Researcher: The target is a lipocalin-like domain-containing protein from Flavobacteriaceae, possibly just one domain of it. The site is mostly strands, mixing hydrophobic and acidic side chains. Our binder is a nanobody, numbered sequentially like the target.

Target: MKNIKYLFVFLFSVLLSTSCNNDDDNSSDSNDSALIGSWEASDEDEGIEFSIMLTFNSNNSGTLVVESTFDGETETESDNFTWSTSGNKLTIQSSSEPPSILTYSISGNKLTITDEDGDPTILTKV

Starting binder: QVQLQESGGGLVQAGGSLRLSCAASGHTSSIKQMGWFRQAPGKEREFVGAILSFLGFPSYADSVKDRFTISRDNAKNTVYLEMNNLKPEDTAVYYCAAIVRNIYYSPYPEFYDYWGQGTQVTVSS

Backbone model:
Amino acid sequence: MKNIKYLFVFLFSVLLSTSCNNDDDNSSDSNDSALIGSWEASDEDEGIEFSIMLTFNSNNSGTLVVESTFDGETETESDNFTWSTSGNKLTIQSSSEPPSILTYSISGNKLTITDEDGDPTILTKV
Amino acid sequence: QVQLQESGGGLVQAGGSLRLSCAASGHTSSIKQMGWFRQAPGKEREFVGAILSFLGFPSYADSVKDRFTISRDNAKNTVYLEMNNLKPEDTAVYYCAAIVRNIYYSPYPEFYDYWGQGTQVTVSS
């Protein structure tokens, strides 16, 4: 089975996330619309191909797709998330983990994302 | 220049639970993915699950999903494997592993750059 796997934890958490609280705009800035769209990074090393795609939707939802291809065989994994921004911070929430708070910047068609102490990941708008 | 140290293995009866820990040290900011593998005697090393370091997204092998949970601490230097409803076929040496290249997902052990020493998990019937 080489397709995306479906997790029970993902289903329950995603459904609960979509049922909350979008009626109060008074206290927060709107999300950075420059993120909306799809962003990809890929690399190849020793005949191994890797890619990551992040898609940010205007309704605060998003998708992650990761792939690796080795010897003609491709493994793909994906997940859904919710997102928000405040200043240069991007918060991403998947169904089963605490939120990830990342530093981001956009310059032209490049999105740079860094966790607190990690090396930056640079994605190109698709 | 990344060091990985597992702990938490041991003997447990079928139906029981264990929590494994993997502490990363050294140049941990370069880690793109941390994961767990296992190897039973006479078998090849098998993917158990992984978590993307910068996004925190978990992925699991089919044989363990709904029973195992991967999480990490807020500092992102320790990854946990919480194993529930353990079965005798879960008996193996469990290895922590890390990717530091621009490889964002892989269930294949040859893509992992750093490995721990392993911790034995034994599930008795």

Modeller: All structures and binding effects here come from computation, not measurement. Each design is compared with the reference, the best so far. Edited residues are the binder's, and the residues they touch are the target's.

Researcher: Take Phe57Ile/Ser106Glu/Pro107Val. In CDR2, Phe57 lies against Leu64, Asp79, Phe81, Ile92 and Ser94. In CDR3, Ser106 grazes Ser68 and Pro107 meets Glu75.

Modeller: Predicted binding is far weaker, with no reliable pose. Losing the ring from a largely hydrophobic patch may hurt, as may adding an acid near target glutamates.

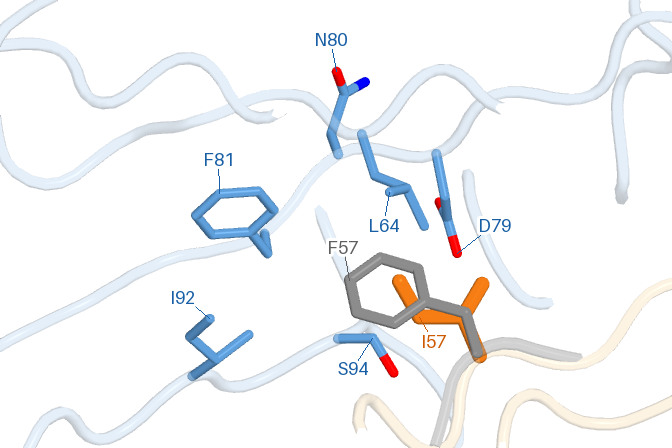
Phe57Ile on the earlier pose near target Leu64, Phe81 and Ile92, with the old side chain gray, the new orange and target residues blue. These views use one predicted model apiece and draw its polar contacts as dashes; the description keeps to bonds found in a majority of the models.

Researcher: And Ser29Gly/Ile103Thr/Tyr105Trp? Ser29, in CDR1, touches Asp117 and Gly118 and makes a backbone hydrogen bond with Asp119. Ile103 meets Phe50, and Tyr105 covers Val66, Glu75 and Glu77.

Modeller: This is superior by the score and becomes the reference. Gly29 only brushes Asp117, Thr103 keeps Phe50, and Trp105 adds Glu67, Ser68 and Thr76. Binder Ser106 and Tyr108 gain hydrogen bonds. The broader ring plausibly helps, though no edit is isolated.

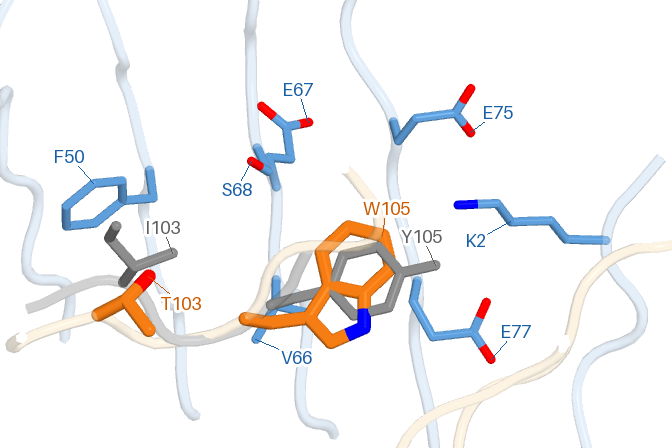
Tyr105Trp and Ile103Thr with target Phe50, Val66, Ser68 and Glu75.

Researcher: What about Ile51Asn/Thr103Trp/Tyr104Leu? Ile51 touches Glu97, Thr103 meets Phe50, and Tyr104 spans Ala41, Phe50, Ile52 and Thr121.

Modeller: Predicted binding weakens and the pose shifts. Asn51 loses contact, Trp103 reaches Asp43, and Leu104 keeps only Phe50. Binder Trp105 loses part of its footprint, perhaps because the added bulk displaces CDR3.

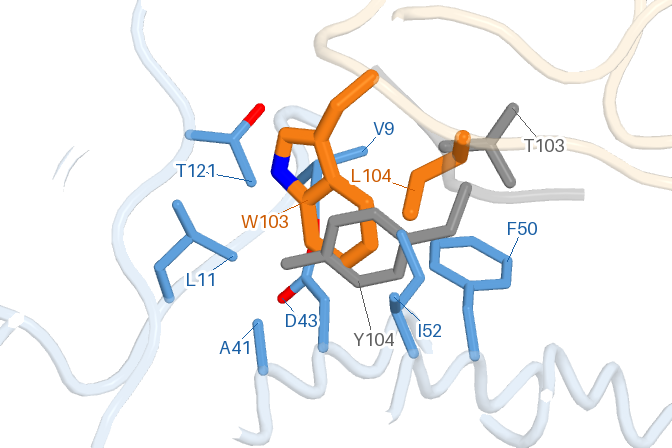
Tyr104Leu and Thr103Trp with target Asp43, Phe50 and Ile52.

Researcher: Next is Pro58Tyr/Arg101Val/Phe111Pro. Pro58 grazes Glu97, Arg101 grazes Asp45, and Phe111 rests on Ile48 and Phe70.

Modeller: Predicted binding is about unchanged, so the reference stays. Tyr58 hydrogen-bonds to Glu97, Val101 has no steady partner, and Pro111 meets Ile48 and Phe50. Binder Phe57 loses target Phe81 and Ser94, so gains and losses may cancel.

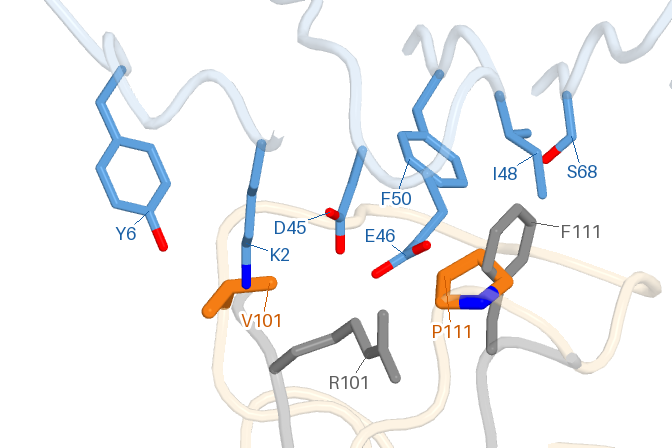
Phe111Pro and Arg101Val with target Asp45, Ile48 and Phe50.

Researcher: And Val100Thr/Asn102Gln? Val100 has no steady contact, while Asn102 brushes Asp43 and Phe50.

Modeller: Predicted binding is stronger, and both edits carry forward. Thr100 still has no partner, but Gln102 settles against Phe50. Its extra reach may be the benefit, even as binder Phe111 loses target Phe70.

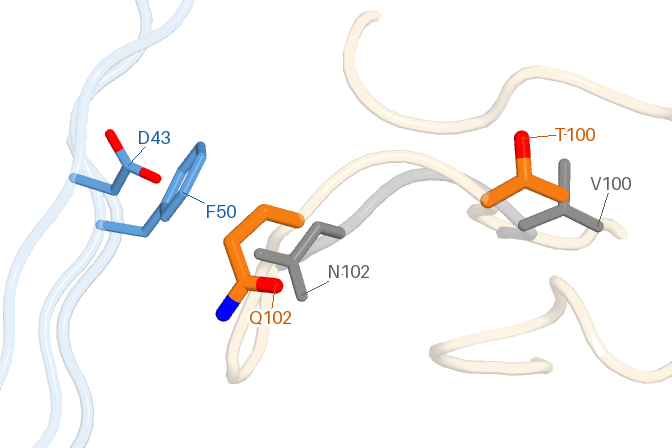
Asn102Gln and Val100Thr with target Asp43 and Phe50.

Researcher: How about Met34Val/Leu52Ile/Tyr104Val? Met34 has no steady contact, Leu52 meets Val66, and Tyr104 covers Ala41, Phe50, Ser51 and Ile52.

Modeller: It is inferior by the score, with a shifted pose. Val34 has no partner either, binder Ile52 keeps Val66, and Val104 retains only target Ile52. Reduced coverage around target Phe50 may contribute.

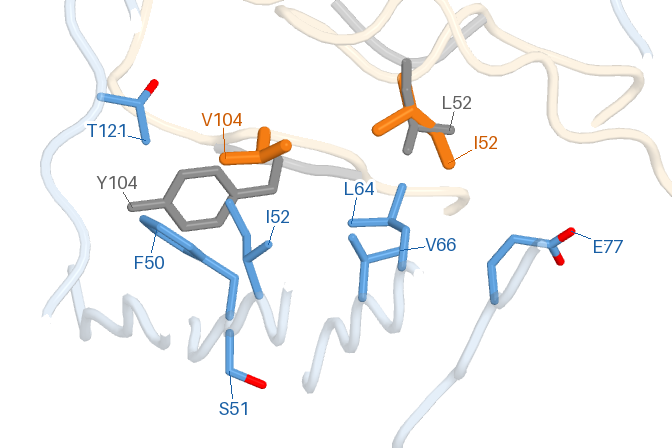
Tyr104Val and Leu52Ile with target Phe50, Ile52 and Val66.

Researcher: Consider Lys32His/Leu52Trp/Thr103Ile. Lys32 forms a salt bridge with Asp119, Leu52 meets Val66, and Thr103 grazes Phe50.

Modeller: The pose moves, and predicted binding is much weaker. His32 only brushes Asp119, Trp52 spreads over Ile52, Leu64 and Val66, and Ile103 makes faint contacts. The lost bridge or crowding by tryptophan could be responsible.

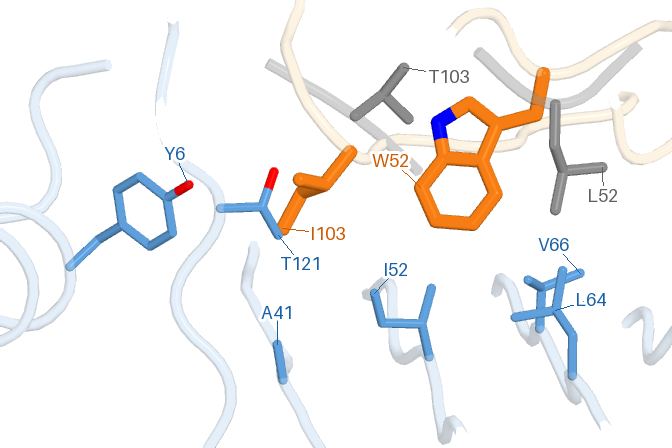
Thr103Ile and Leu52Trp with target Ile52, Leu64 and Val66, the old binder laid onto the new pose.

Researcher: What of Pro58Tyr/Tyr108Leu/Glu110Gly? Pro58 touches Glu97 and Glu110 touches Phe70. Tyr108 lies along Ser68, Thr69, Phe70 and Glu75, and hydrogen-bonds to the Glu73 backbone.

Modeller: By the score it is far inferior. Tyr58 again bonds to Glu97, but Leu108 keeps only Phe70 and Gly110 loses contact. Since Pro58Tyr also appeared in a neutral design, the CDR3 losses are the likelier cause.

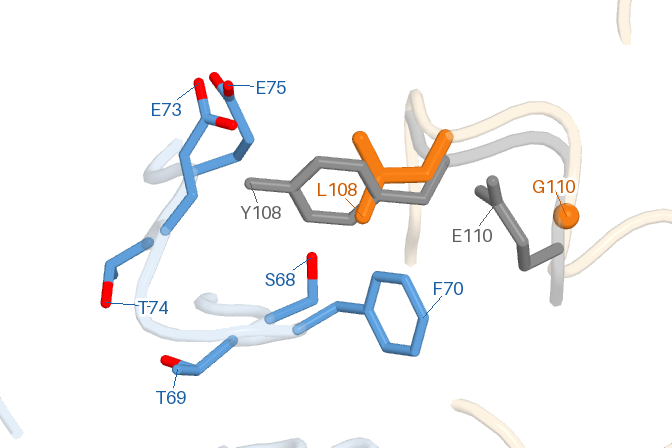
Tyr108Leu and Glu110Gly with target Ser68, Phe70, Glu73 and Glu75.

Researcher: And Leu55Arg/Pro107Ser/Phe111Tyr? Leu55 touches Leu64, and its backbone hydrogen-bonds to Ser100. Pro107 meets Glu75, and Phe111 meets Ile48 and Phe50.

Modeller: Predicted binding is far weaker, and no dependable pose emerges. Arginine may suit those hydrophobic surroundings poorly, and losing proline may loosen CDR3.

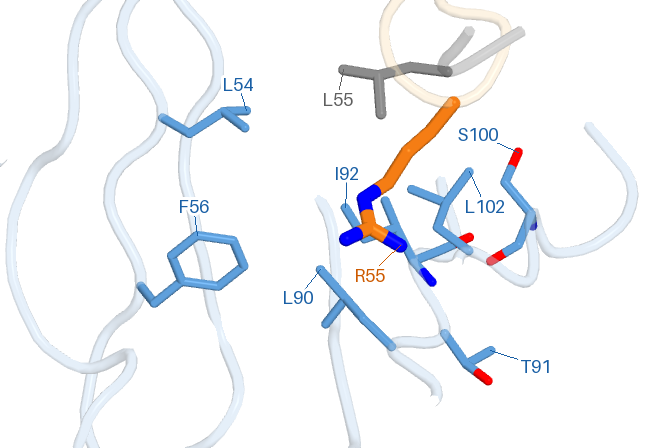
Leu55Arg on the earlier pose near target Ile92, Ser100 and Leu102.

Researcher: What about Leu52Ile/Tyr104Val alone? Leu52 still meets Val66, and Tyr104 covers Ala41, Phe50, Ser51 and Ile52.

Modeller: The pair gives weaker predicted binding. Binder Ile52 just grazes Leu64, and Val104 holds only target Ile52. Binder Lys32 trades its salt bridge for a hydrogen bond to the target Asp119 backbone, which binder Gly29 also bonds. Those gains apparently fail to offset the lost packing.

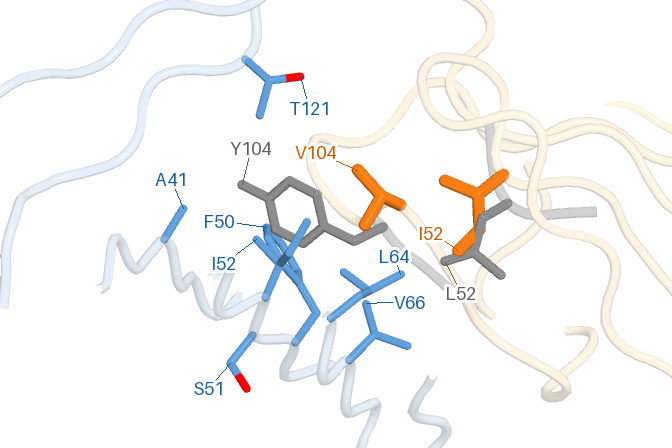
Tyr104Val and Leu52Ile with target Phe50, Ile52, Leu64 and Val66.

Researcher: Take Tyr104Arg/Phe111Asp. Tyr104 has those same partners, and Phe111 rests on Ile48 and Phe50.

Modeller: This is far inferior by the score, with no trustworthy pose. Both edits put charge beside target Phe50, where burying it is probably costly.

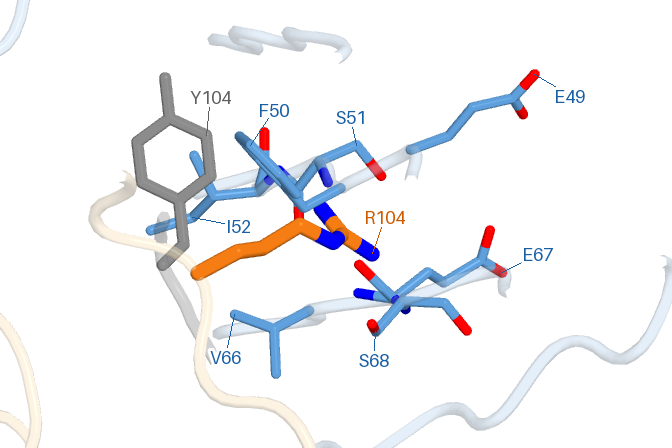
Tyr104Arg on the earlier pose near target Phe50, Ser51 and Ile52.

Researcher: And Phe57Thr/Ser59His/Trp105Ile? Phe57 covers the patch around Phe81, Ser59 touches Glu77, and Trp105 spans Val66 to Ser68 and Glu75 to Glu77.

Modeller: Predicted binding is much weaker, and the pose is unresolved. Smaller, branched side chains probably cannot cover what the two rings did.

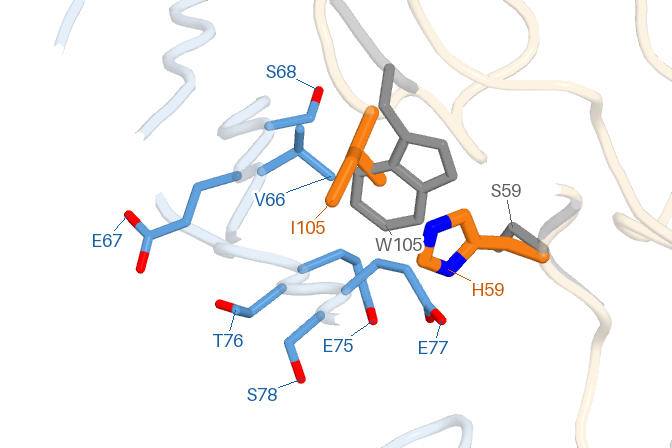
Trp105Ile and Ser59His on the earlier pose near target Val66, Glu75 and Glu77.

Researcher: How about Leu52Ile/Ser53Thr/Tyr104Val? Ser53 has no steady contact, Leu52 meets Val66, and Tyr104 covers Ala41, Phe50, Ser51 and Ile52.

Modeller: Predicted binding is stronger, making this the reference. Binder Ile52 grazes Leu64 and Val66, while Val104 holds target Ile52. Binder Gly29 and Lys32 bond to the target Asp119 backbone as with the pair alone, and Lys32 adds target Thr121. Ser53Thr is the only difference from that pair, yet Thr53 has no steady partner. It may shape CDR2, but the contacts don't settle it.

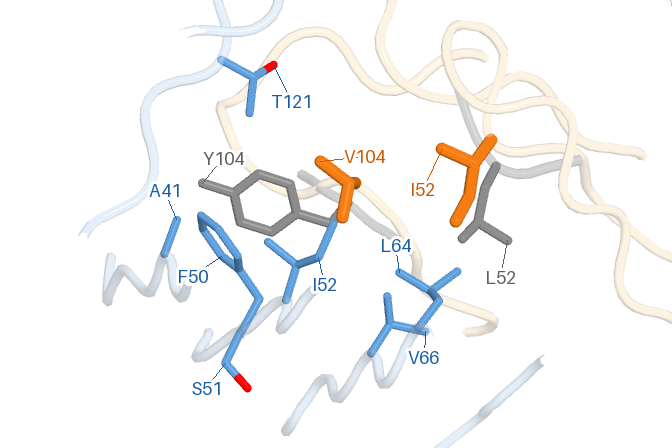
Tyr104Val and Leu52Ile with target Ile52, Leu64, Val66 and Thr121.

Researcher: Next is Phe54Leu/Thr103Ser/Pro107Glu. Phe54 lies against Asp115 and Thr121, Thr103 against Phe50, and Pro107 against Glu75.

Modeller: The design is far inferior by the score, and the pose shifts. Leu54 adds Leu102, Ile113 and Thr114, Ser103 moves to Ala41 and Ser42, and Glu107 loses contact. Binder Leu55 also loses its hydrogen bond. Repulsion between Glu107 and target Glu75 is one possible cause.

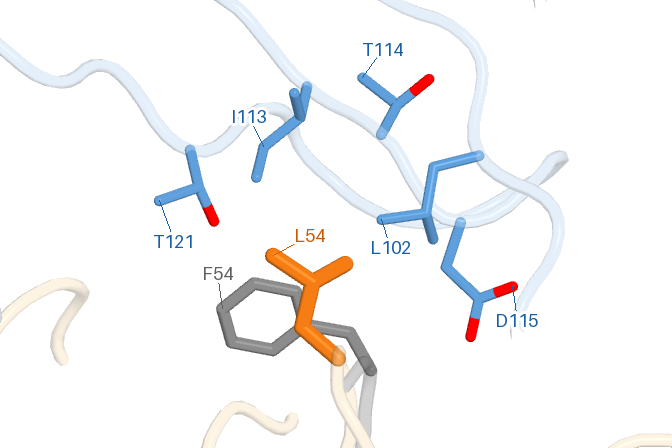
Phe54Leu with target Leu102, Ile113, Asp115 and Thr121.

Researcher: And Gly56Lys/Val104Ile? Gly56 brushes Ser94, Glu97 and Ser100, while Val104 meets Ile52.

Modeller: Predicted binding comes out weaker, although Lys56 hydrogen-bonds to the Pro99 backbone and Ile104 adds Phe50. Contacts explain little here, but the loop may need glycine's flexibility.

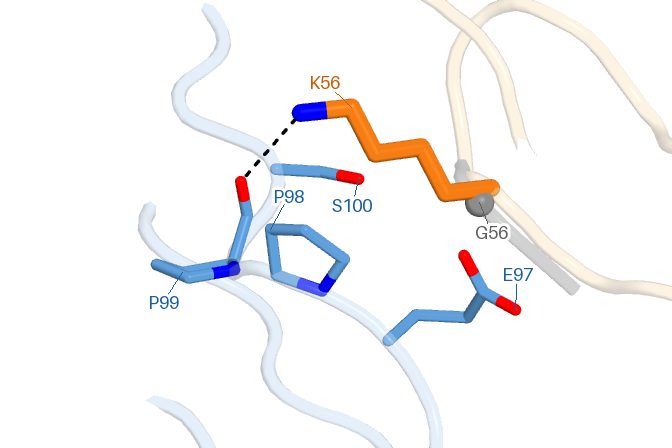
Gly56Lys with target Glu97, Pro99 and Ser100.

Researcher: What about Lys32Met/Gln102Ser/Glu110Met? Lys32 hydrogen-bonds to Thr121 and the Asp119 backbone, Gln102 meets Phe50, and Glu110 meets Phe70.

Modeller: It is inferior by the score, in an altered pose. Met32 touches Asp119 without bonding, Ser102 bonds to Thr121, and Met110 moves to Met1 and Glu46. Losing the lysine's bonds and the packing against Phe50 probably contributes.

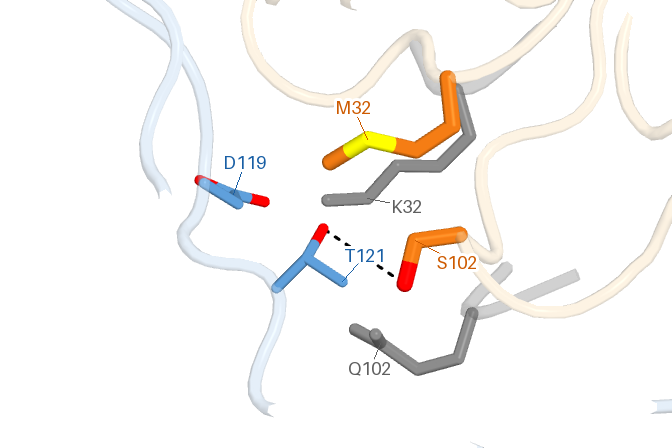
Lys32Met and Gln102Ser with target Asp119 and Thr121, the old binder laid onto the new pose.

Researcher: Which design is best overall?

Modeller: The one carrying Ser29Gly/Leu52Ile/Ser53Thr/Val100Thr/Asn102Gln/Ile103Thr/Tyr104Val/Tyr105Trp. Its predicted binding is far stronger than the start's, with a confidently modelled interface.

Final binder: QVQLQESGGGLVQAGGSLRLSCAASGHTGSIKQMGWFRQAPGKEREFVGAIITFLGFPSYADSVKDRFTISRDNAKNTVYLEMNNLKPEDTAVYYCAAITRQTVWSPYPEFYDYWGQGTQVTVSS

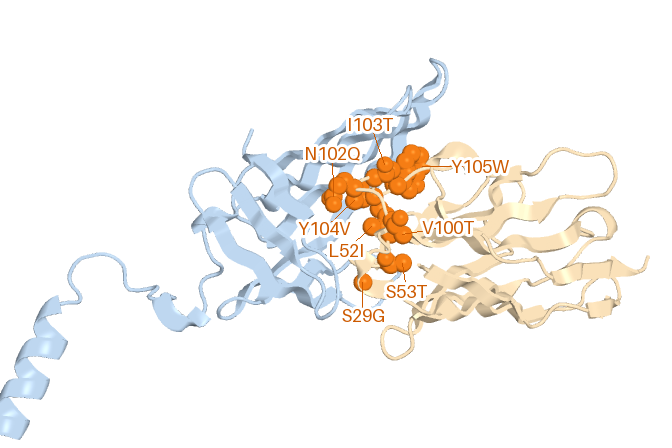
The final complex, target pale blue and binder pale orange, with side chains that differ from the start as orange spheres.

Researcher: So what does this target want?

Modeller: The predictions favor aromatic rings across its strands: binder Phe57 on target Leu64, Phe81 and Ile92, binder Trp105 over target Val66 and Glu75, and binder Tyr108 by target Phe70 and Glu73. They favor uncharged side chains around target Ile48, Phe50 and Ile52, supplied by binder Gln102, Thr103, Val104 and Phe111. Binder Lys32 provides hydrogen bonds to target Asp119 and Thr121. Valine at binder 104 is favored only in the design with Thr53.

They disfavor shrinking the rings at binder 57, 105 and 108, replacing binder Pro107 or Gly56, and putting charge on hydrophobic patches. Since edits came in groups, these single-position lessons remain inferences.